Scientist: A phenylalanine, flanked by another phenylalanine and a serine, stands out in a loop of our target, an SCP domain-containing protein from Bacteroidia.

The target sequence is: MNKVFYAACLVFLSGIFISCSKNDIDFNEPTPKNNIDLQKLLELVNNVRSEGTTCGSTYYPPVGSIVWNGKLEIAALKHSKDMMDNNFFSHTSSNGDTFLTRIGDAGYIYSSAGENIAMGYPSEESVMNGWLTSQGHCANIMNSSFTEMGVGRVENYWTQDFGKPKE

The starting minibinder, 65 residues long, is: MTLEEYVKRFNEKKEDGDDMSVEEFADSITPESLETYKKFFAKNFGEEFDVEELRNEVEAYRASQ

Structure prediction before any mutation:
């Protein structure tokens, strides 16, 4: 019988921990469920990046593929939950944080970053269409500096975070 | 309110930087997202809006396209 034990910093007597057990409780802090098809969304983004597109009136030629980053996903997911919980739609958190602060707090060390948000879209295809028809969102998707992204969806709030990791 | 008025009011309160078009707004409306928009409008305008009215406006818009 294994008891729940935590306490990387305290005594592991007979398997008793204070707040941290590595073996008996998976105490990964719960993140909100991410209501997306990750492979579909990554494919949609990379298809448009590989083909190039016009954002507003500006042509963006093909750029490199983007890869998924779990820290960017966590930052995005927390923001979508914040917007859903507090019924607002802004790049600024309910507590006043910027998207750059959220990304850094998730442990992503960036040299550059960007963010798209959306509300209401029912699918990956529809949110991508919405973003691509907006010049600013489209420009983020086509930004050659970004090499990683993460997307979080909670109910009908979407956040897409982009980054270039610091070397 | 008309669909255009819904879109205008949404665009006035969102802080995304880019306005949604009527087409984009209509594309974002589903039975599920109607509840999301209802909560948004209640919080930001202090109003409960008529979900059936918005649904009907979107359906009429879609039929006209």
């Amino acid at each position: 019988m294994n008891k729940v034990f935590y306490a990387a910093c305290l005594v592991f007597l007979s398997g008793i921990f204070i707040s941290c057990s590595k073996n008996d409780i998976d105490f990964n802090e719960p993140t909100p469920k991410n209501n997306i098809d990750l492979q579909k969304l990554l494919e949609l983004v990379n298809n448009v990046r590989s083909e190039g597109t016009t954002c507003g009136s500006t042509y963006y030629p093909p750029v490199g593929s983007i890869v998924w980053n779990g820290k960017l996903e966590i930052a995005a997911l927390k923001h979508s939950k914040d917007m859903m919980d507090n019924n607002f739609f802004s790049h600024t958190s309910s507590n006043g944080d910027t998207f750059l602060t959220r990304i850094g707090d998730a442990g992503y060390i960036y040299s550059s970053a960007g963010e798209n948000i959306a509300m209401g879209y029912p699918s990956e295809e529809s949110v991508m269409n919405g973003w691509l028809t907006s010049q600013g969102h489209c420009a983020n998707i086509m930004n050659s500096s970004f090499t990683e992204m993460g997307v979080g969806r909670v109910e009908n709030y979407w956040t897409q975070d982009f980054g270039k990791p610091k070397e | 309110m008309t669909l255009e008025e819904y879109v205008k009011r949404f665009n006035e309160k969102k802080e995304d930087g880019d306005d949604m078009s009527v087409e984009e707004f209509a594309d974002s409306i589903t039975p599920e997202s109607l509840e999301t928009y209802k909560k948004f409008f209640a919080k930001n305008f202090g109003e409960e809006f008529d979900v059936e009215e918005l649904r009907n406006e979107v359906e009429a818009y879609r039929a006209s396209q």

Colleague: That is the target's Phe89. Every structure and binding outcome here is computed, not measured, and reflects how a prediction judges each variant's interface.

Scientist: Does Met20Leu in the binder strengthen its hold on the target?

Colleague: No, predicted binding gets weaker. This loop position trades a flexible side chain for a branched one, but neither design docks convincingly, so contacts cannot explain the drop. The starting design remains the current lead.

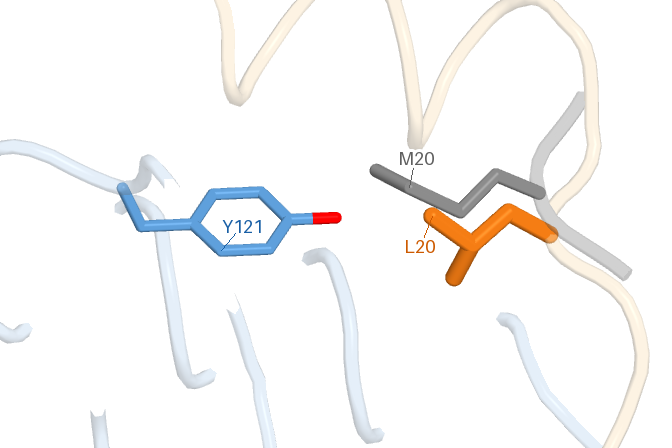
Met20Leu near the target's Tyr121, with the old side chain gray, the new one orange and target residues blue. In every panel, a dashed line is a polar contact in that particular model; a bond that most other predictions lack is treated as absent in the text.

Scientist: Is binding enhanced by Glu15Asp?

Colleague: Yes, it is predicted to be, and this candidate becomes the current lead. With glutamate the binder has no reliable placement. Asp15, in a loop, forms backbone-to-backbone hydrogen bonds with the target's Phe89 and His91, and both touches and hydrogen-bonds to Ser90. The shorter side chain probably lets the two loops lie close together.

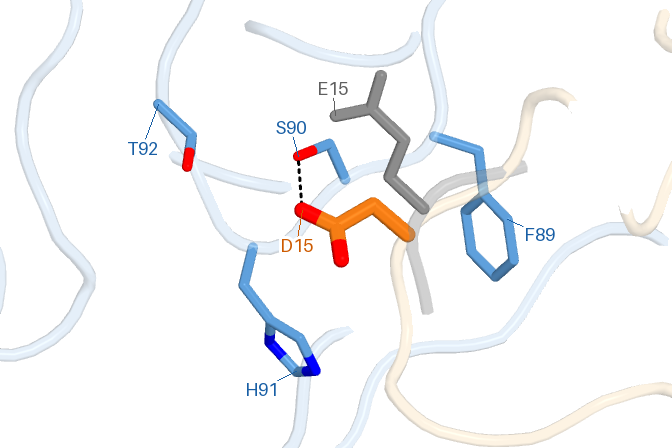
Glu15Asp with the target's Phe89, Ser90, His91 and Thr92.

Scientist: Does Phe10Met/Asp18Tyr make the association less stable?

Colleague: Yes, it is computed to be less stable. In the current lead, Phe10 on the first helix rests against the target's Phe89 and Met119, while Asp18 in the loop hydrogen-bonds to the target's Ser134 and Gly136 backbone. The candidate docks unreliably, and either the lost ring or the lost carboxylate could be responsible.

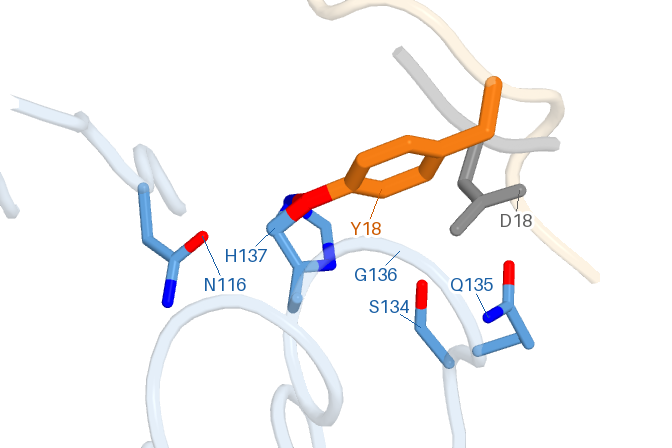
Asp18Tyr with the target's Asn116, Ser134, Gln135, Gly136 and His137.

Scientist: What's the binding verdict on Lys39Trp/Phe40Gln?

Colleague: Unfavorable, with far weaker predicted binding. On the third helix, Lys39 only grazes the target's Asn87, but Phe40 nestles against its Phe88, Phe89 and Met119. Afterward the binder's placement is uncertain. A polar amide in that greasy patch is the likelier culprit, though the bulky tryptophan may contribute.

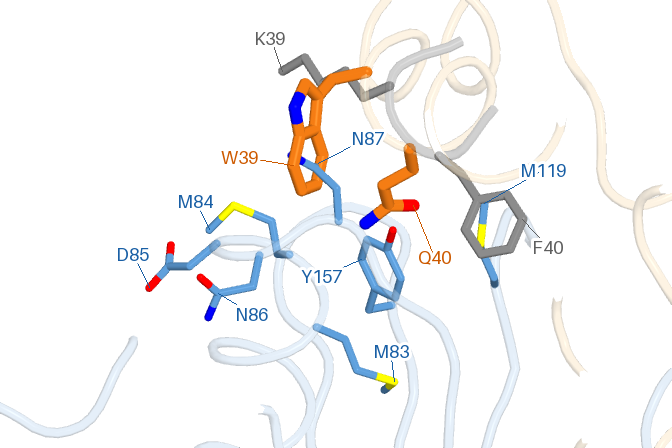
Lys39Trp/Phe40Gln laid onto the earlier design's pose, with target residues including Asn87, Met119 and Tyr157.

Scientist: Does Asp16Thr/Glu32Tyr tighten the binder's grip?

Colleague: No, the modelled grip weakens. Asp16 in the loop touches the target's Phe89 and Ile117 and hydrogen-bonds to its His91 and His137. Glu32 on the third helix just brushes the target's Asn156. No trustworthy arrangement emerges for the candidate. Asp16 has more to lose, but the changes are not separated.

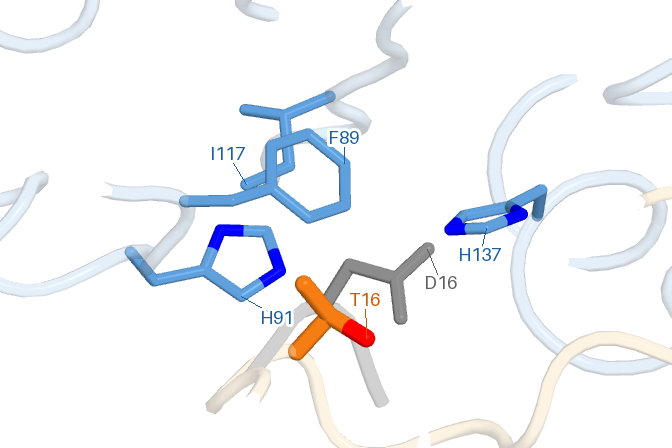
Asp16Thr with the target's Phe89, His91, Ile117 and His137.

Scientist: Is binding enhanced by Glu32Asp?

Colleague: No, it is essentially unaltered in the prediction. The shorter acid turns a glancing contact with the target's Asn156 into a hydrogen bond, perhaps worth little because water competes for it. The current lead keeps Glu32.

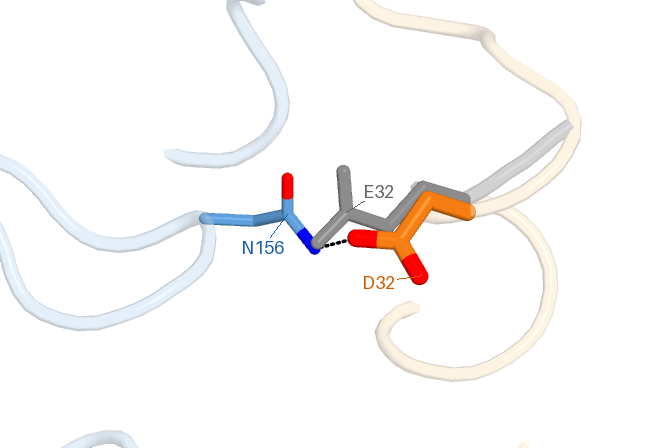
Glu32Asp beside the target's Asn156.

Scientist: Does Glu24Gln destabilize the association?

Colleague: No, the modelled association becomes more stable, and Gln24 joins the current lead. On the second helix, Glu24 only skims the target's Tyr121, Gly130, Thr133 and Ser134. Gln24 hydrogen-bonds to Thr133 and the Gly130 backbone, and makes a backbone hydrogen bond with Tyr121. An amide can donate hydrogen bonds where a carboxylate only accepts, which plausibly suits a backbone carbonyl.

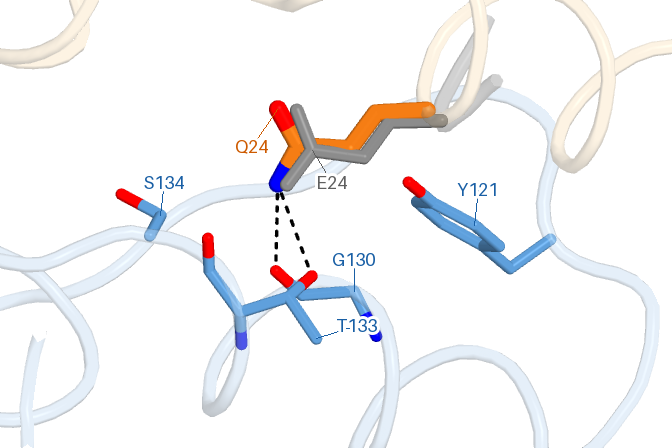
Glu24Gln with the target's Tyr121, Gly130, Thr133 and Ser134.

Scientist: What's the verdict on Asp15Ser/Asp27Tyr?

Colleague: Unfavorable: binding is expected to be much weaker. Asp15 ties the binder's loop to the target's Phe89, Ser90 and His91, whereas Asp27 on the second helix hardly reaches the target's Tyr121 and Asn129. The candidate has no dependable fit. Losing Asp15 seems the larger risk, although the tyrosine could also interfere.

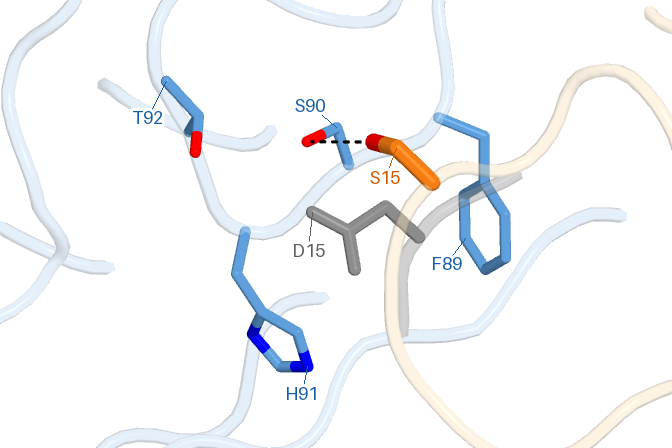
Asp15Ser with the target's Phe89, Ser90, His91 and Thr92.

Scientist: Does Asp15Phe strengthen binding?

Colleague: No, predicted binding gets far weaker, and the docking becomes uncertain. Here position 15 changes alone. A phenyl ring cannot replace aspartate's side-chain hydrogen bonding at the target's Ser90, and its bulk may push the two backbones apart.

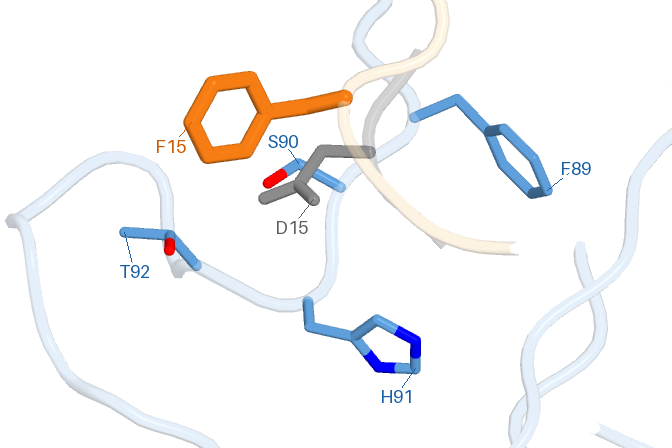
Asp15Phe with the target's Phe89, Ser90, His91 and Thr92.

Scientist: Is binding enhanced by Asp15Asn/Tyr37Lys?

Colleague: No, it is greatly diminished in the prediction, with no settled placement. Asparagine keeps aspartate's shape beside the target's Ser90 but drops the charge. Tyr37 on the third helix lies against the target's Met119 and hydrogen-bonds to its backbone, a double role that lysine is poorly built for. Either change could do the damage.

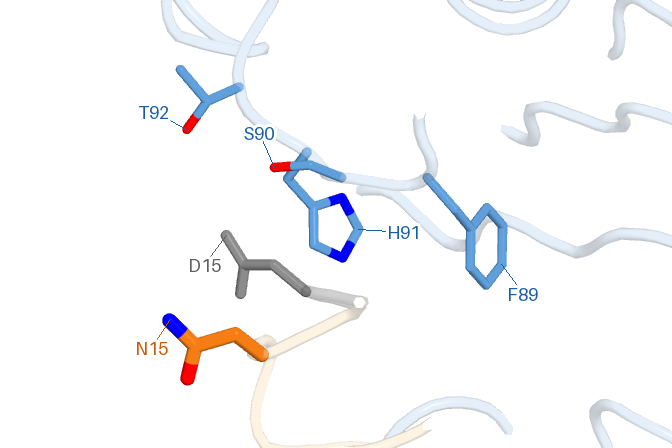
Asp15Asn in the variant laid onto the earlier design's pose, with the target's Phe89, Ser90, His91 and Thr92.

Scientist: Does Asp15Ser/Ser28Val make the association less stable?

Colleague: Yes, far less stable by computation, though the binder still docks. Ser15 keeps the interactions with the target's Ser90 and bonds to the Phe89 backbone, but the backbone-to-backbone pairing disappears. On the second helix, Ser28 touches the target's Gly120 and Tyr121, while the larger Val28 touches only Tyr121.

The binder's Met20 also leaves Tyr121, and its Asp16 trades backbone hydrogen bonds with the target's His91 and His137 for a different bond to His91. The loop seems to shift, and either change could cause that.

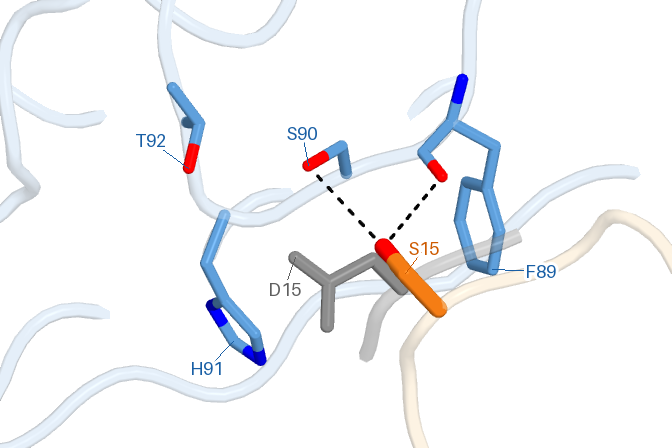
Asp15Ser, from the Asp15Ser/Ser28Val candidate, with the target's Phe89, Ser90, His91 and Thr92.

Scientist: What's the binding verdict on Thr36Val?

Colleague: Unfavorable, with weaker predicted binding. On the third helix, valine fills about the same space and still touches the target's Met119 and Tyr157, but it has no hydroxyl to bond with Asn156. The binder's Gln24 also loses its backbone hydrogen bond with the target's Tyr121. That hydroxyl probably helps position the binder.

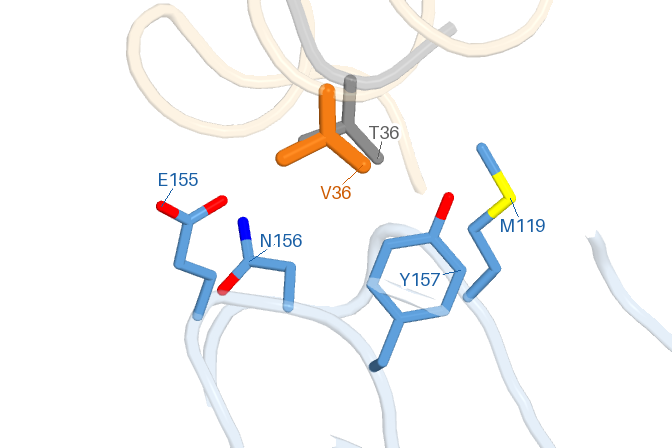
Thr36Val with the target's Met119, Glu155, Asn156 and Tyr157.

Scientist: Does Phe10Ile improve the hold on the target?

Colleague: No, the computed hold gets weaker. Phe10 reaches the target's Phe89 and Met119, whereas isoleucine makes no lasting contact. The binder's Tyr37 gains a contact with the target's Gly120, but Asp16 lets go of the target's Phe89 and His137. Being hydrophobic is apparently not enough here without the ring's reach and flat face.

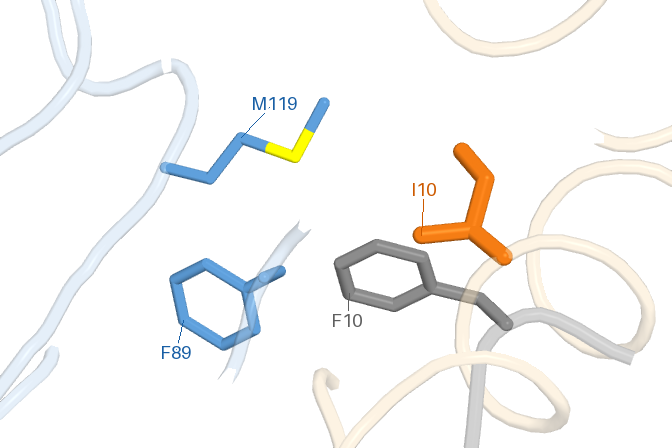
Phe10Ile with the target's Phe89 and Met119.

Scientist: Is binding enhanced by Lys39Arg/Ala42Leu?

Colleague: Yes, predicted binding is enhanced, and both third-helix changes enter the current lead. Lys39 simply leans on the target's Asn87. Arg39 keeps that contact, hydrogen-bonds to Asn87 and forms a salt bridge with the target's Glu155, as its broad guanidinium group allows. Position 42 has no consistent target contact either way, so arginine is the likelier contributor, though it is not isolated.

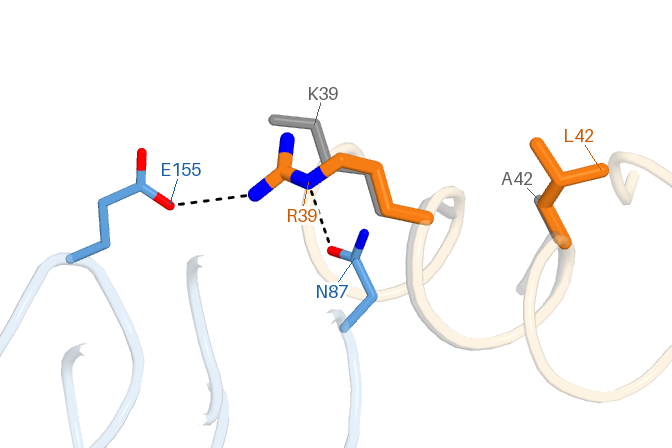
Lys39Arg/Ala42Leu with the target's Asn87 and Glu155.

Scientist: Does Lys14Val/Asn44Gln make the association less stable?

Colleague: No, it is predicted to become far more stable, and this candidate is now the current lead. Val14 in the loop touches the target's Phe89 as lysine does, but carries no charge. On the third helix, Asn44 scarcely meets the target's Asn87, while the longer Gln44 hydrogen-bonds to its backbone.

The binder's loop also rearranges. Asp15 exchanges its backbone pairing with the target's Phe89 and His91 for another hydrogen bond to the His91 backbone. Asp16 leaves Phe89, and Asp18 now bonds to His91 and touches the target's Ile117. So that pairing is not indispensable, and the gain cannot be assigned to either change alone.

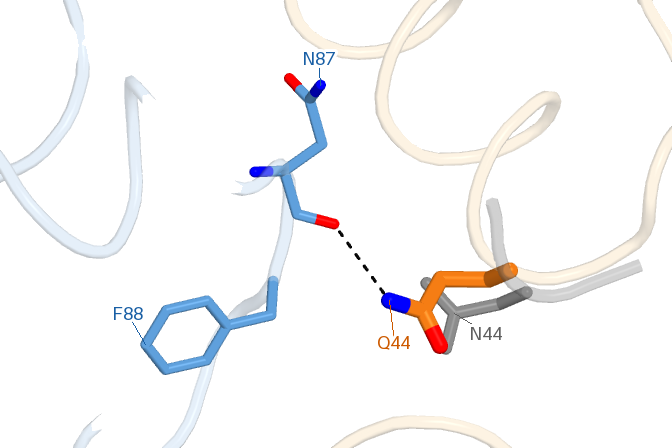
Asn44Gln with the target's Asn87 and Phe88.

Scientist: What's the verdict on Val7Ala/Phe49Leu?

Colleague: Indifferent, with no real change in expected binding. Position 7 on the first helix and position 49 in a loop stay clear of lasting target contact before and after, which probably explains why smaller side chains matter little. Neither change is kept.

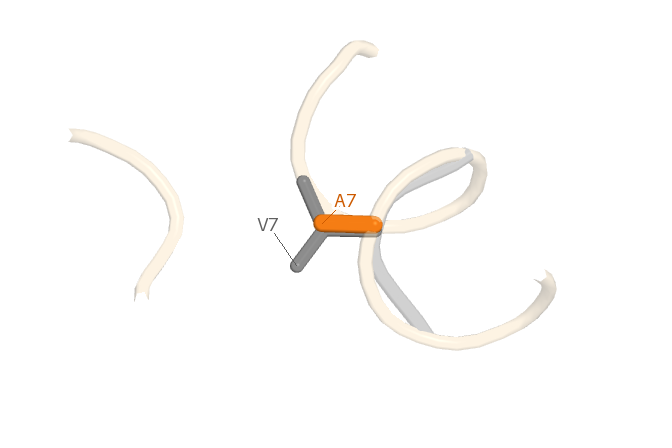
Val7Ala, with no target residue close enough to be drawn.

Scientist: Which design comes out best overall?

Colleague: The one carrying Lys14Val/Glu15Asp/Glu24Gln/Lys39Arg/Ala42Leu/Asn44Gln. Its interface is confidently modelled, and it is predicted to bind far better than the start.

Its sequence is: MTLEEYVKRFNEKVDDGDDMSVEQFADSITPESLETYKRFFLKQFGEEFDVEELRNEVEAYRASQ

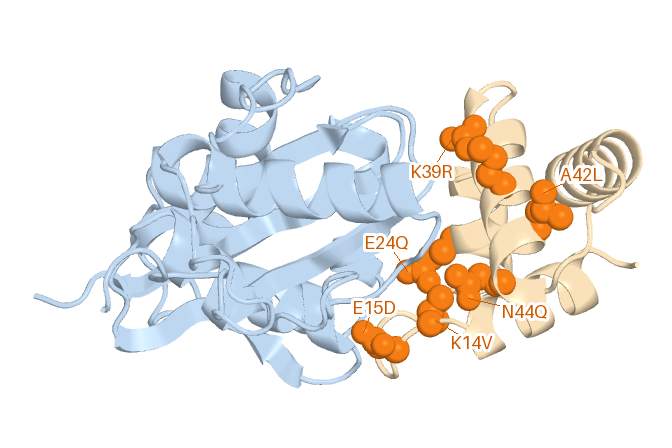
The whole final complex, with the target pale blue, the binder pale orange and side chains that differ from the start as orange spheres.

Scientist: So what does this target want from a binder?

Colleague: The predictions favor covering the target's hydrophobic patch of Phe88, Phe89 and Met119 with aromatic side chains, supplied by the binder's Phe10, Tyr37 and Phe40, with Val14 alongside.

Around that patch they favor polar groups of the right length. The binder's Asp15 and Asp18 serve the target's Ser90, His91 and His137. Gln24 offers a neutral amide to the target's Gly130 and Thr133, and the small Ser28 fits against Gly120 and Tyr121. On the binder's third helix, Thr36 gives a hydroxyl to the target's Asn156, Arg39 a positive charge to Glu155, and Gln44 an amide to the Asn87 backbone.

They disfavor a longer or bulkier side chain at binder position 15, isoleucine at 10 and losing the hydroxyl at 36. Replacing Tyr37 or Phe40, or putting serine or asparagine at 15, also looks risky, though that evidence comes only from paired changes.